Designing a minibinder for a cyanobacterial methyltransferase

The target is a class I SAM-dependent methyltransferase from Cyanophyceae, or possibly one domain of it. The site spans helix, strand and loop surfaces, mixing hydrophobic and charged side chains.

Target sequence: MAKIIIHEVIKTVSTIAEIPQTQALSIYNADIDDAFYQVLHQRNLYICSTFSPEFKPGSEMRPRVFCQDLENLTFADETFDIVITEDIFEHVRNHQQGFKEVHRILKPGSYHIFTVPCNFDRETIVRVDTSGKEDIHLLPPEYHGDKIRGKILAYRTFGIDIFDLLKNIGFVTKIDFSNYLDRKNGIFDSYVFCSKKV

The starting binder, 78 residues long: GDDDEEEEEAEELFEEFEEEFEEAVEEGDEEEAFRLFLRFLARIQRLGLNKIRSKYFKKAFRLMKRNNVRFFYFFLWN

Folding the sequences together gives this model.
């Protein structure tokens, strides 16, 4: 379901961003996802990453799969046409630094396409206070993930103030409502963020 | 009944949203108008009845179109 939404947004962004559909795009995905690989590598330069303590950040763990830390990406400035992070930023300890790094590696006028758990009727809930010397859990720890990747701590649940954060970093952000197509049931809980570097 | 209670709550949420939204549009603040729309959707989505959620989503969407607020328009460029 979310993969179909993100695929549609990539097609839409390519059309709206005036990037010719016949040109290869440089695409970075901050997660390993075979479905994205199958769709995107055929027409594009597609690379992905995960974090592994066994590898030096920036190393190629296998062809086109890199070890990366979103808070300190080893890619050069203005490298990518599209950066994808699917349900990653709630797990980034310093998410502001992570968004700044994504902004840095994007070409001007290019897009960060992402999803996060969010609740737009309130401001961001900080689950872990990382401002001091030691992290302080303000709420019971919440973990996301599957049996293969393990459980990953959630540091926050994003709220409506995410748009101010993205704007202050240098993005103009719009939302894709793919689940809006279920108008009979009024279900629209899968939001895809399309943040343009300005 | 419960239908009436949820309908009344939805109408109150919509009226508040509509007033704030129209003020933002009048001030030319399209970003605020869009954020108000998203906040309204999140609030209405917590109601239990699909028909009420669908009704008020359509009302809000028509209001967005009528006022030419286009922050989500490329998602619906049909």
């Amino acid at each position: 379901m979310a993969k179909i939404i993100i695929h549609e947004v990539i097609k839409t962004v390519s059309t709206i961003a005036e990037i010719p559909q016949t040109q290869a795009l440089s695409i970075y995905n901050a997660d390993i996802d075979d479905a994205f690989y199958q769709v995107l590598h055929q027409r594009n330069l597609y690379i992905c990453s995960t974090f592994s303590p066994e590898f030096k950040p920036g190393s190629e763990m296998r062809p086109r799969v890199f070890c990366q830390d979103l808070e300190n990406l080893t890619f050069a400035d203005e490298t990518f046409d599209i950066v994808i992070t699917e349900d990653i930023f709630e797990h980034v300890r310093n998410h502001q630094q992570g968004f700044k790094e994504v902004h840095r590696i994007l070409k001007p006028g290019s897009y960060h396409i992402f999803t996060v758990p969010c609740n737009f009727d309130r401001e961001t809930i900080v689950r872990v206070d990382t401002s001091g010397k030691e992290d302080i859990h303000l709420l019971p720890p919440e973990y996301h993930g599957d049996k293969i990747r393990g459980k990953i701590l959630a540091y926050r649940t994003f709220g409506i103030d995410i748009f101010d954060l993205l704007k202050n970093i240098g993005f103009v952000t719009k939302i894709d409502f793919s689940n809006y197509l279920d108008r009979k049931n009024g279900i629209f809980d899968s939001y895809v963020f399309c943040s343009k570097k300005v | 009944g419960d239908d009436d209670e949820e309908e009344e709550e939805a109408e109150e949420l919509f009226e508040e949203f509509e007033e704030e939204f129209e003020e933002a549009v009048e001030e030319g603040d399209e970003e605020e108008a869009f954020r108000l729309f998203l906040r309204f959707l999140a609030r209405i989505q917590r109601l239990g009845l699909n028909k009420i959620r669908s009704k008020y989503f359509k009302k809000a969407f028509r209001l967005m179109k009528r006022n030419n607020v286009r922050f989500f328009y490329f998602f619906l460029w049909n």

All structures and changes in binding described here are computed, not measured. Each design is compared with its parent, the best design so far.

Can you say whether arginine in place of Leu41, in the binder's second helix, raises binding?

Prediction: It doesn't; it lowers it. Leu41 rests against the target's Phe177 and Phe188, whereas the arginine design cannot be placed reliably on the target. A long, charged side chain probably suits this aromatic patch poorly.

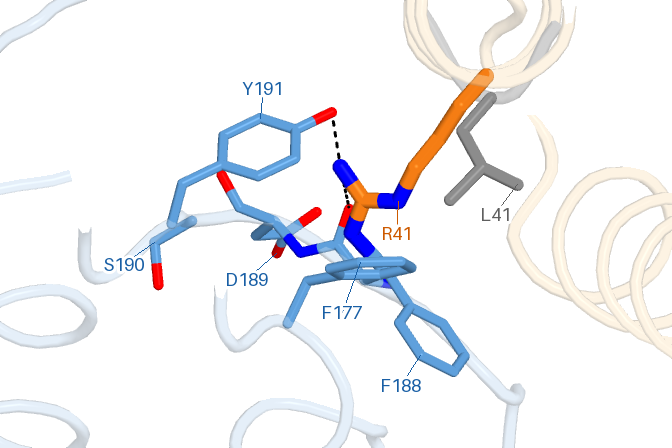
Arginine in place of Leu41 near Phe177, Phe188 and Tyr191, with the old side chain gray, the new one orange and target residues blue. Here and below, any dashes link polar atoms that lie close in one sampled model; the description keeps to bonds found in a majority of the models.

Does proline in place of Leu76, in the binder's terminal loop, bring about stronger binding than the parent's?

Prediction: Yes, stronger binding results. Leu76 has no consistent target contact, and proline only grazes the target's Arg183, but binder Phe61 now meets Phe177. Proline restricts the backbone and may help settle the loop. This design becomes the parent.

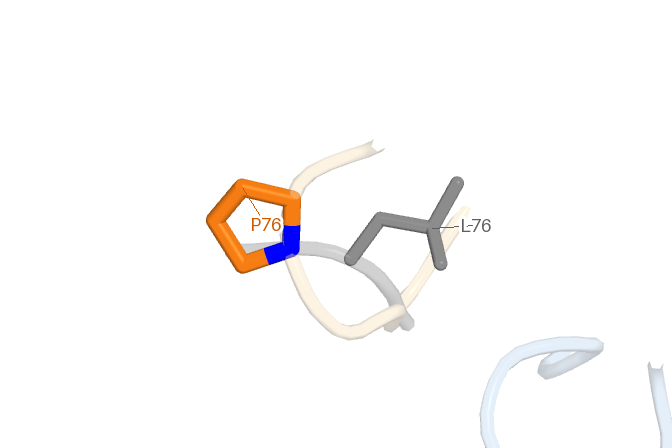
Proline in place of Leu76, with no target residue near enough to show.

If the binder had phenylalanine in place of Leu38, in the second helix, would it lose grip?

Prediction: Yes, its grip would loosen greatly. Leu38 nestles among the target's Phe120, Phe163 and Phe177, and with phenylalanine no dependable binding arrangement emerges. Although still hydrophobic, the rigid ring may be too bulky for the space.

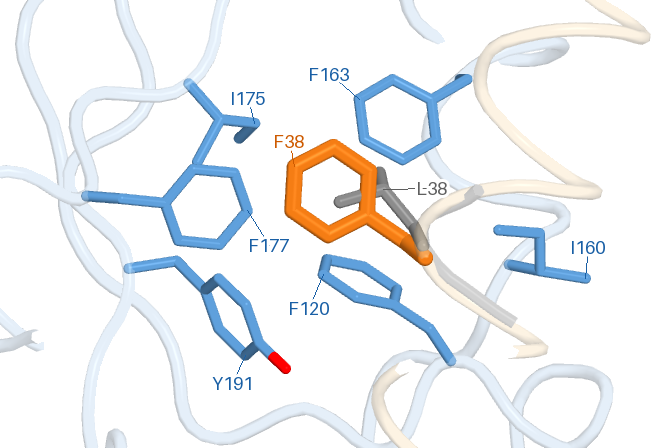
Phenylalanine in place of Leu38, among target Phe120, Phe163 and Phe177.

Were the binder to carry arginine in place of Phe34, one helical turn earlier, how would it fare?

Prediction: Likely far worse than the parent. Phe34 lies against the target's Phe163 and Ile175, and the arginine design has no well-defined position. Setting a charge against these nonpolar side chains is the probable cost.

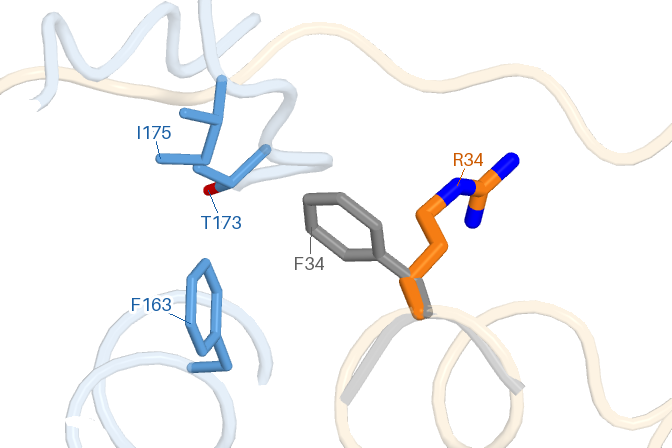
Arginine in place of Phe34, near target Phe163 and Ile175.

In which direction does arginine in place of Leu41 push binding, now that the parent carries Pro76?

Prediction: Downward. Leu41 here leans on the target's Phe177, and arginine again leaves the complex uncertain. The altered loop does not appear to make room for the charge.

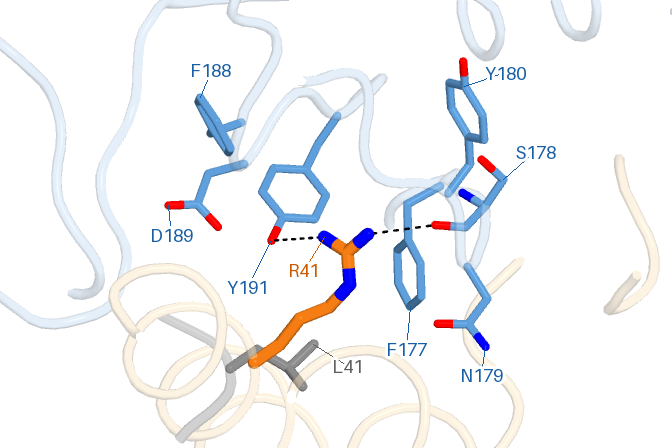
Arginine in place of Leu41, near target Phe177, Tyr180 and Phe188.

Can you say whether alanine in place of Phe34, with lysine in place of Arg46, raises binding?

Prediction: It doesn't; binding is about flat. Alanine gives up the contacts with the target's Phe163 and Ile175, and binder Leu38 loses Phe177. Lys46, farther along the helix, preserves the salt bridge to target Asp121. The ring at 34 thus seems dispensable, suggesting that the earlier penalty there came from introducing arginine.

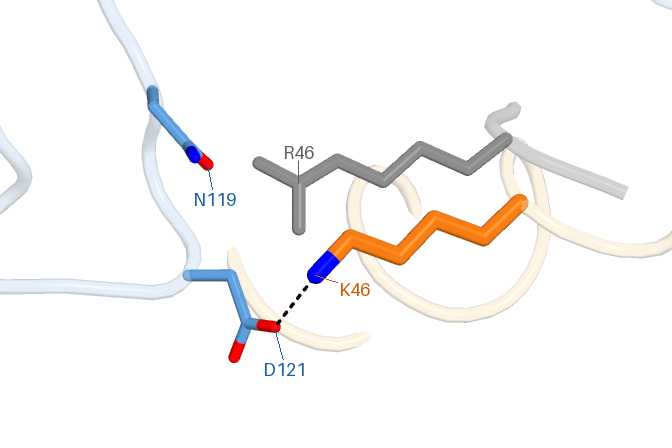
Lysine in place of Arg46, beside target Asn119 and Asp121.

Does lysine in place of Arg35, in the second helix, bring about stronger binding?

Prediction: Yes, binding strengthens. Both side chains lie against the target's Ile160 and form a salt bridge with Asp164. Binder Glu31 stops resting on target Lys167 and approaches the like-charged Asp164, so the contacts do not explain the gain. Lys35 is carried forward.

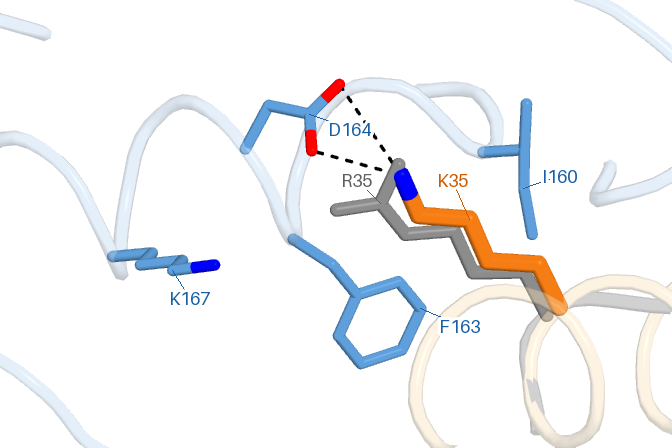
Lysine in place of Arg35, near target Ile160 and Asp164.

With valine in place of Lys35, serine in place of Ala42, glutamate in place of Arg43 and arginine in place of Phe57, would the binder lose grip?

Prediction: Yes, its grip would loosen sharply. No credible complex emerges. In the parent, Lys35 and Arg43 pair with the target's Asp164 and Asp121, Ala42 touches Phe120 and Asp121, and third-helix Phe57 covers Gly186 and Phe188. Losing salt bridges, putting an acid near Asp121 and adding polarity at hydrophobic contacts could all contribute; no single mutation can be blamed.

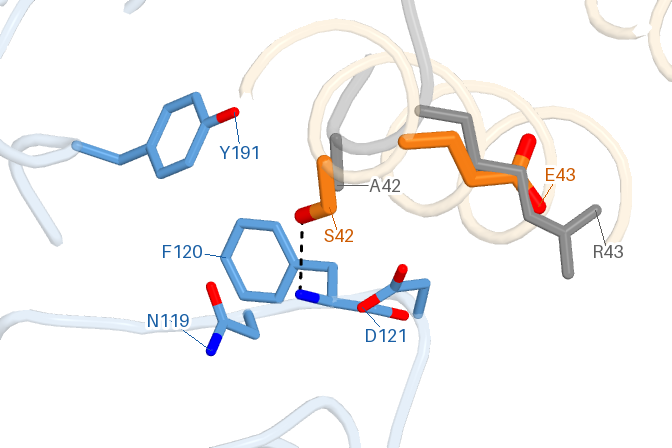
Serine in place of Ala42 and glutamate in place of Arg43, near target Phe120 and Asp121.

Were the binder's loop to carry histidine in place of Phe71 and arginine in place of Phe74, how would it fare?

Prediction: Likely far better than the parent. Phe74 simply rests on the target's Phe177. Arg74 reaches Thr15 and Ile16, forms a salt bridge with Asp176, and makes backbone hydrogen bonds with Ile175 and Phe177. His71 only brushes target Lys174, while the backbone bond to Ile175 passes from position 71 to binder Phe72. Backbone pairing beside a matched charge plausibly anchors the loop, though the two mutations are not separated. Both are kept.

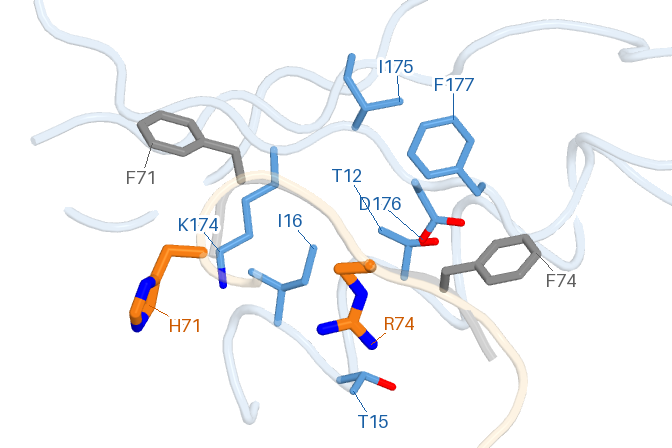
Arginine in place of Phe74 and histidine in place of Phe71, near target Lys174, Ile175, Asp176 and Phe177.

In which direction do serine in place of Gln45 and alanine in place of Asn50 push binding?

Prediction: Nowhere; it stays about level. Serine loses a marginal contact with the target's Phe188. In the third helix, alanine still touches target Asn185 but loses Gly186 and the hydrogen bond to Asn185's backbone. A new bond from binder Ser54 to the backbone of Arg183 may compensate. The parent stays.

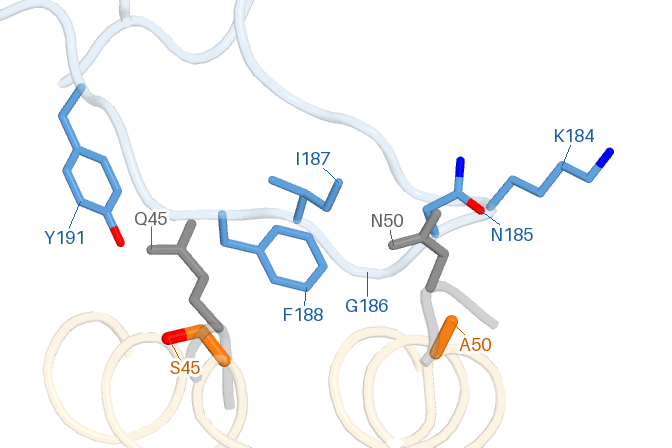
Alanine in place of Asn50 and serine in place of Gln45, near target Asn185 and Phe188.

Can you say whether histidine in place of Leu41, arginine in place of Ser54, alanine in place of Phe75 and aspartate in place of Asn78 together raise binding?

Prediction: They do. His41 keeps the target's Phe177, adds Phe188 and Tyr191, and hydrogen-bonds to Tyr191. Its compact, usually neutral ring may fit where arginine does not. Arg54, replacing a serine with no stable contact, bonds to the backbone of target Lys184 and touches Gly186. Ala75 surrenders most of the packing against Phe177 and Tyr180, and neither residue at 78 engages the target. Credit cannot be divided, and all four enter the parent.

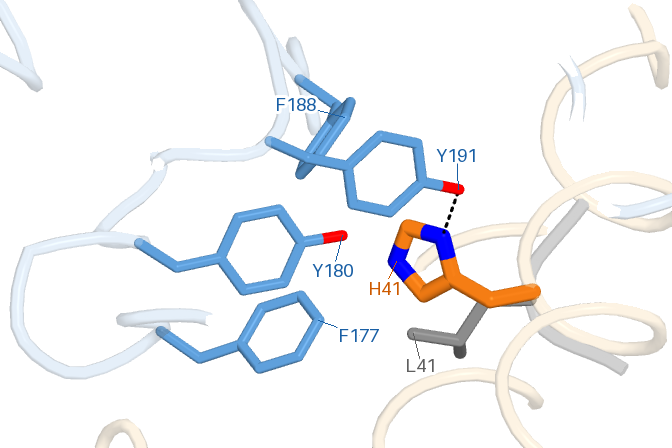
Histidine in place of Leu41, among target Phe177, Phe188 and Tyr191.

Do tyrosine in place of Phe61 and leucine in place of Phe72 bring about stronger binding?

Prediction: No, binding weakens greatly. Phe61, in the third helix, contacts the target's Phe177, whereas tyrosine merely skims Gly186. Leu72 lacks the backbone hydrogen bond to target Ile175, and binder His41 no longer rests against Tyr191. Either the added hydroxyl or the altered loop could unsettle the interface.

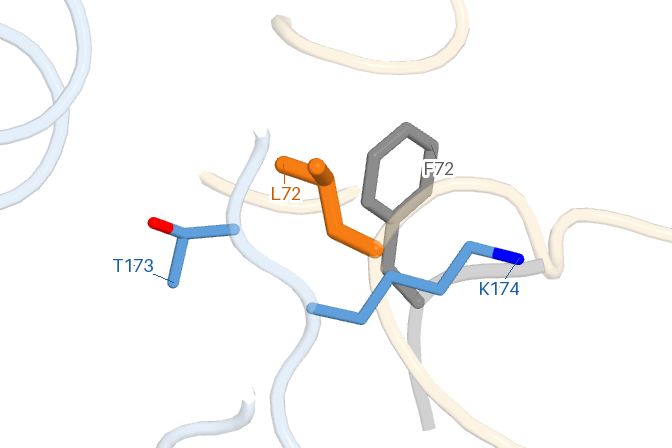
Leucine in place of Phe72, near target Thr173 and Lys174.

If the binder had glutamine in place of Arg46, would it lose grip?

Prediction: No, its grip stays much the same. The salt bridge to the target's Asp121 disappears, and glutamine finds no lasting partner. Binder Arg43 also pairs with Asp121, which may make this bridge redundant. The mutation is not kept.

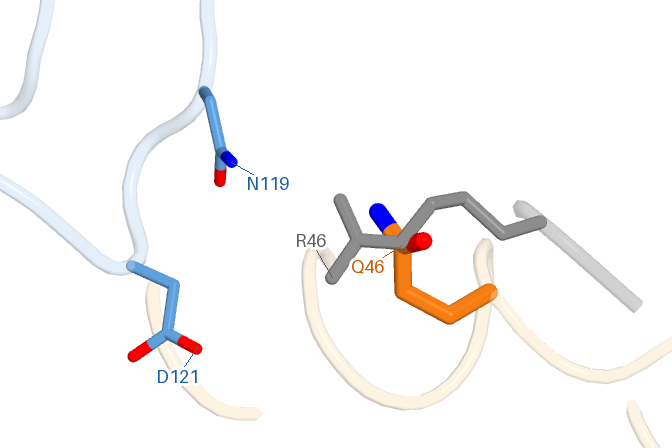
Glutamine in place of Arg46, beside target Asn119 and Asp121.

Were the binder to carry lysine in place of Arg43, how would it fare?

Prediction: Likely on par with the parent. Lysine still touches the target's Asp121 but without arginine's salt bridge. Binder Arg46 remains available, so one bridge may suffice. The parent is unchanged.

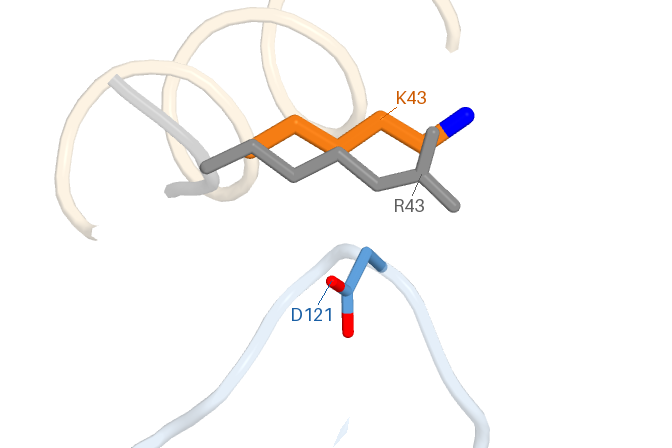
Lysine in place of Arg43, beside target Asp121.

In which direction do isoleucine in place of Lys35 and tyrosine in place of Leu38 push binding?

Prediction: Steeply downward. Isoleucine touches the target's Ile160 and Phe163 but cannot pair with Asp164. Tyrosine keeps the three surrounding phenylalanines, loses Ile160 and hydrogen-bonds to Ile175's backbone, and the binder shifts on the target. Crowding at 38 would fit the phenylalanine result, but the lost salt bridge may also matter.

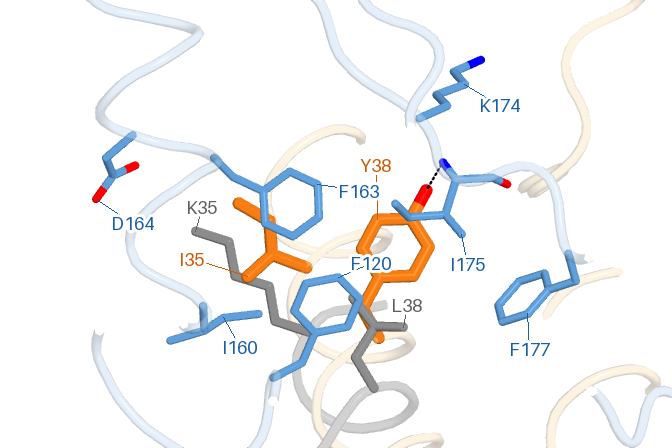
Tyrosine in place of Leu38 and isoleucine in place of Lys35, near target Phe120, Ile160, Phe163, Asp164 and Ile175.

The best design carries Lys35, His41, Arg54, His71, Arg74, Ala75, Pro76 and Asp78, and is predicted to bind far better than the start.

Final sequence: GDDDEEEEEAEELFEEFEEEFEEAVEEGDEEEAFKLFLRFHARIQRLGLNKIRRKYFKKAFRLMKRNNVRHFYRAPWD

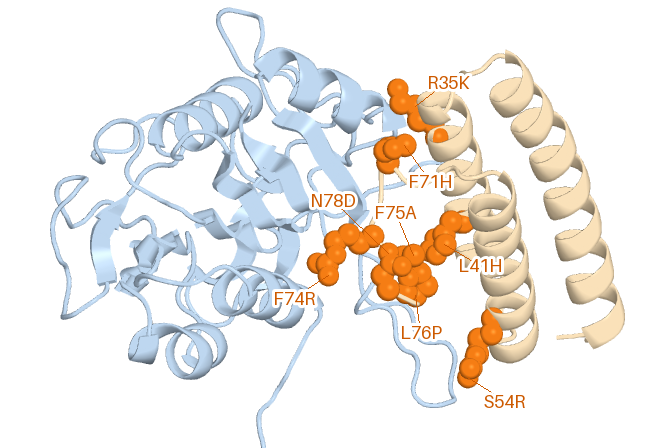
The final complex, with the target pale blue, the binder pale orange and side chains that differ from the start as orange spheres.

The predictions favor a close-fitting hydrophobic center: leucine at binder position 38 among the target's Phe120, Ile160, Phe163 and Phe177, with Phe61 also against Phe177. At 41 they accept leucine or histidine, the latter reaching target Tyr191. Around this center they favor lysine at 35 facing Asp164, at least one positive partner for Asp121 at 43 or 46, and possibly arginine at 54 reaching Lys184's backbone. In the binder's loop they favor Pro76, Arg74 paired with target Asp176, and backbone bonds from 72 and 74 to the Ile175 to Phe177 stretch. They argue against aromatic rings at 38, arginine at 34 or 41 and, less certainly, losing the charge at 35 or replacing Phe61 and Phe72 together.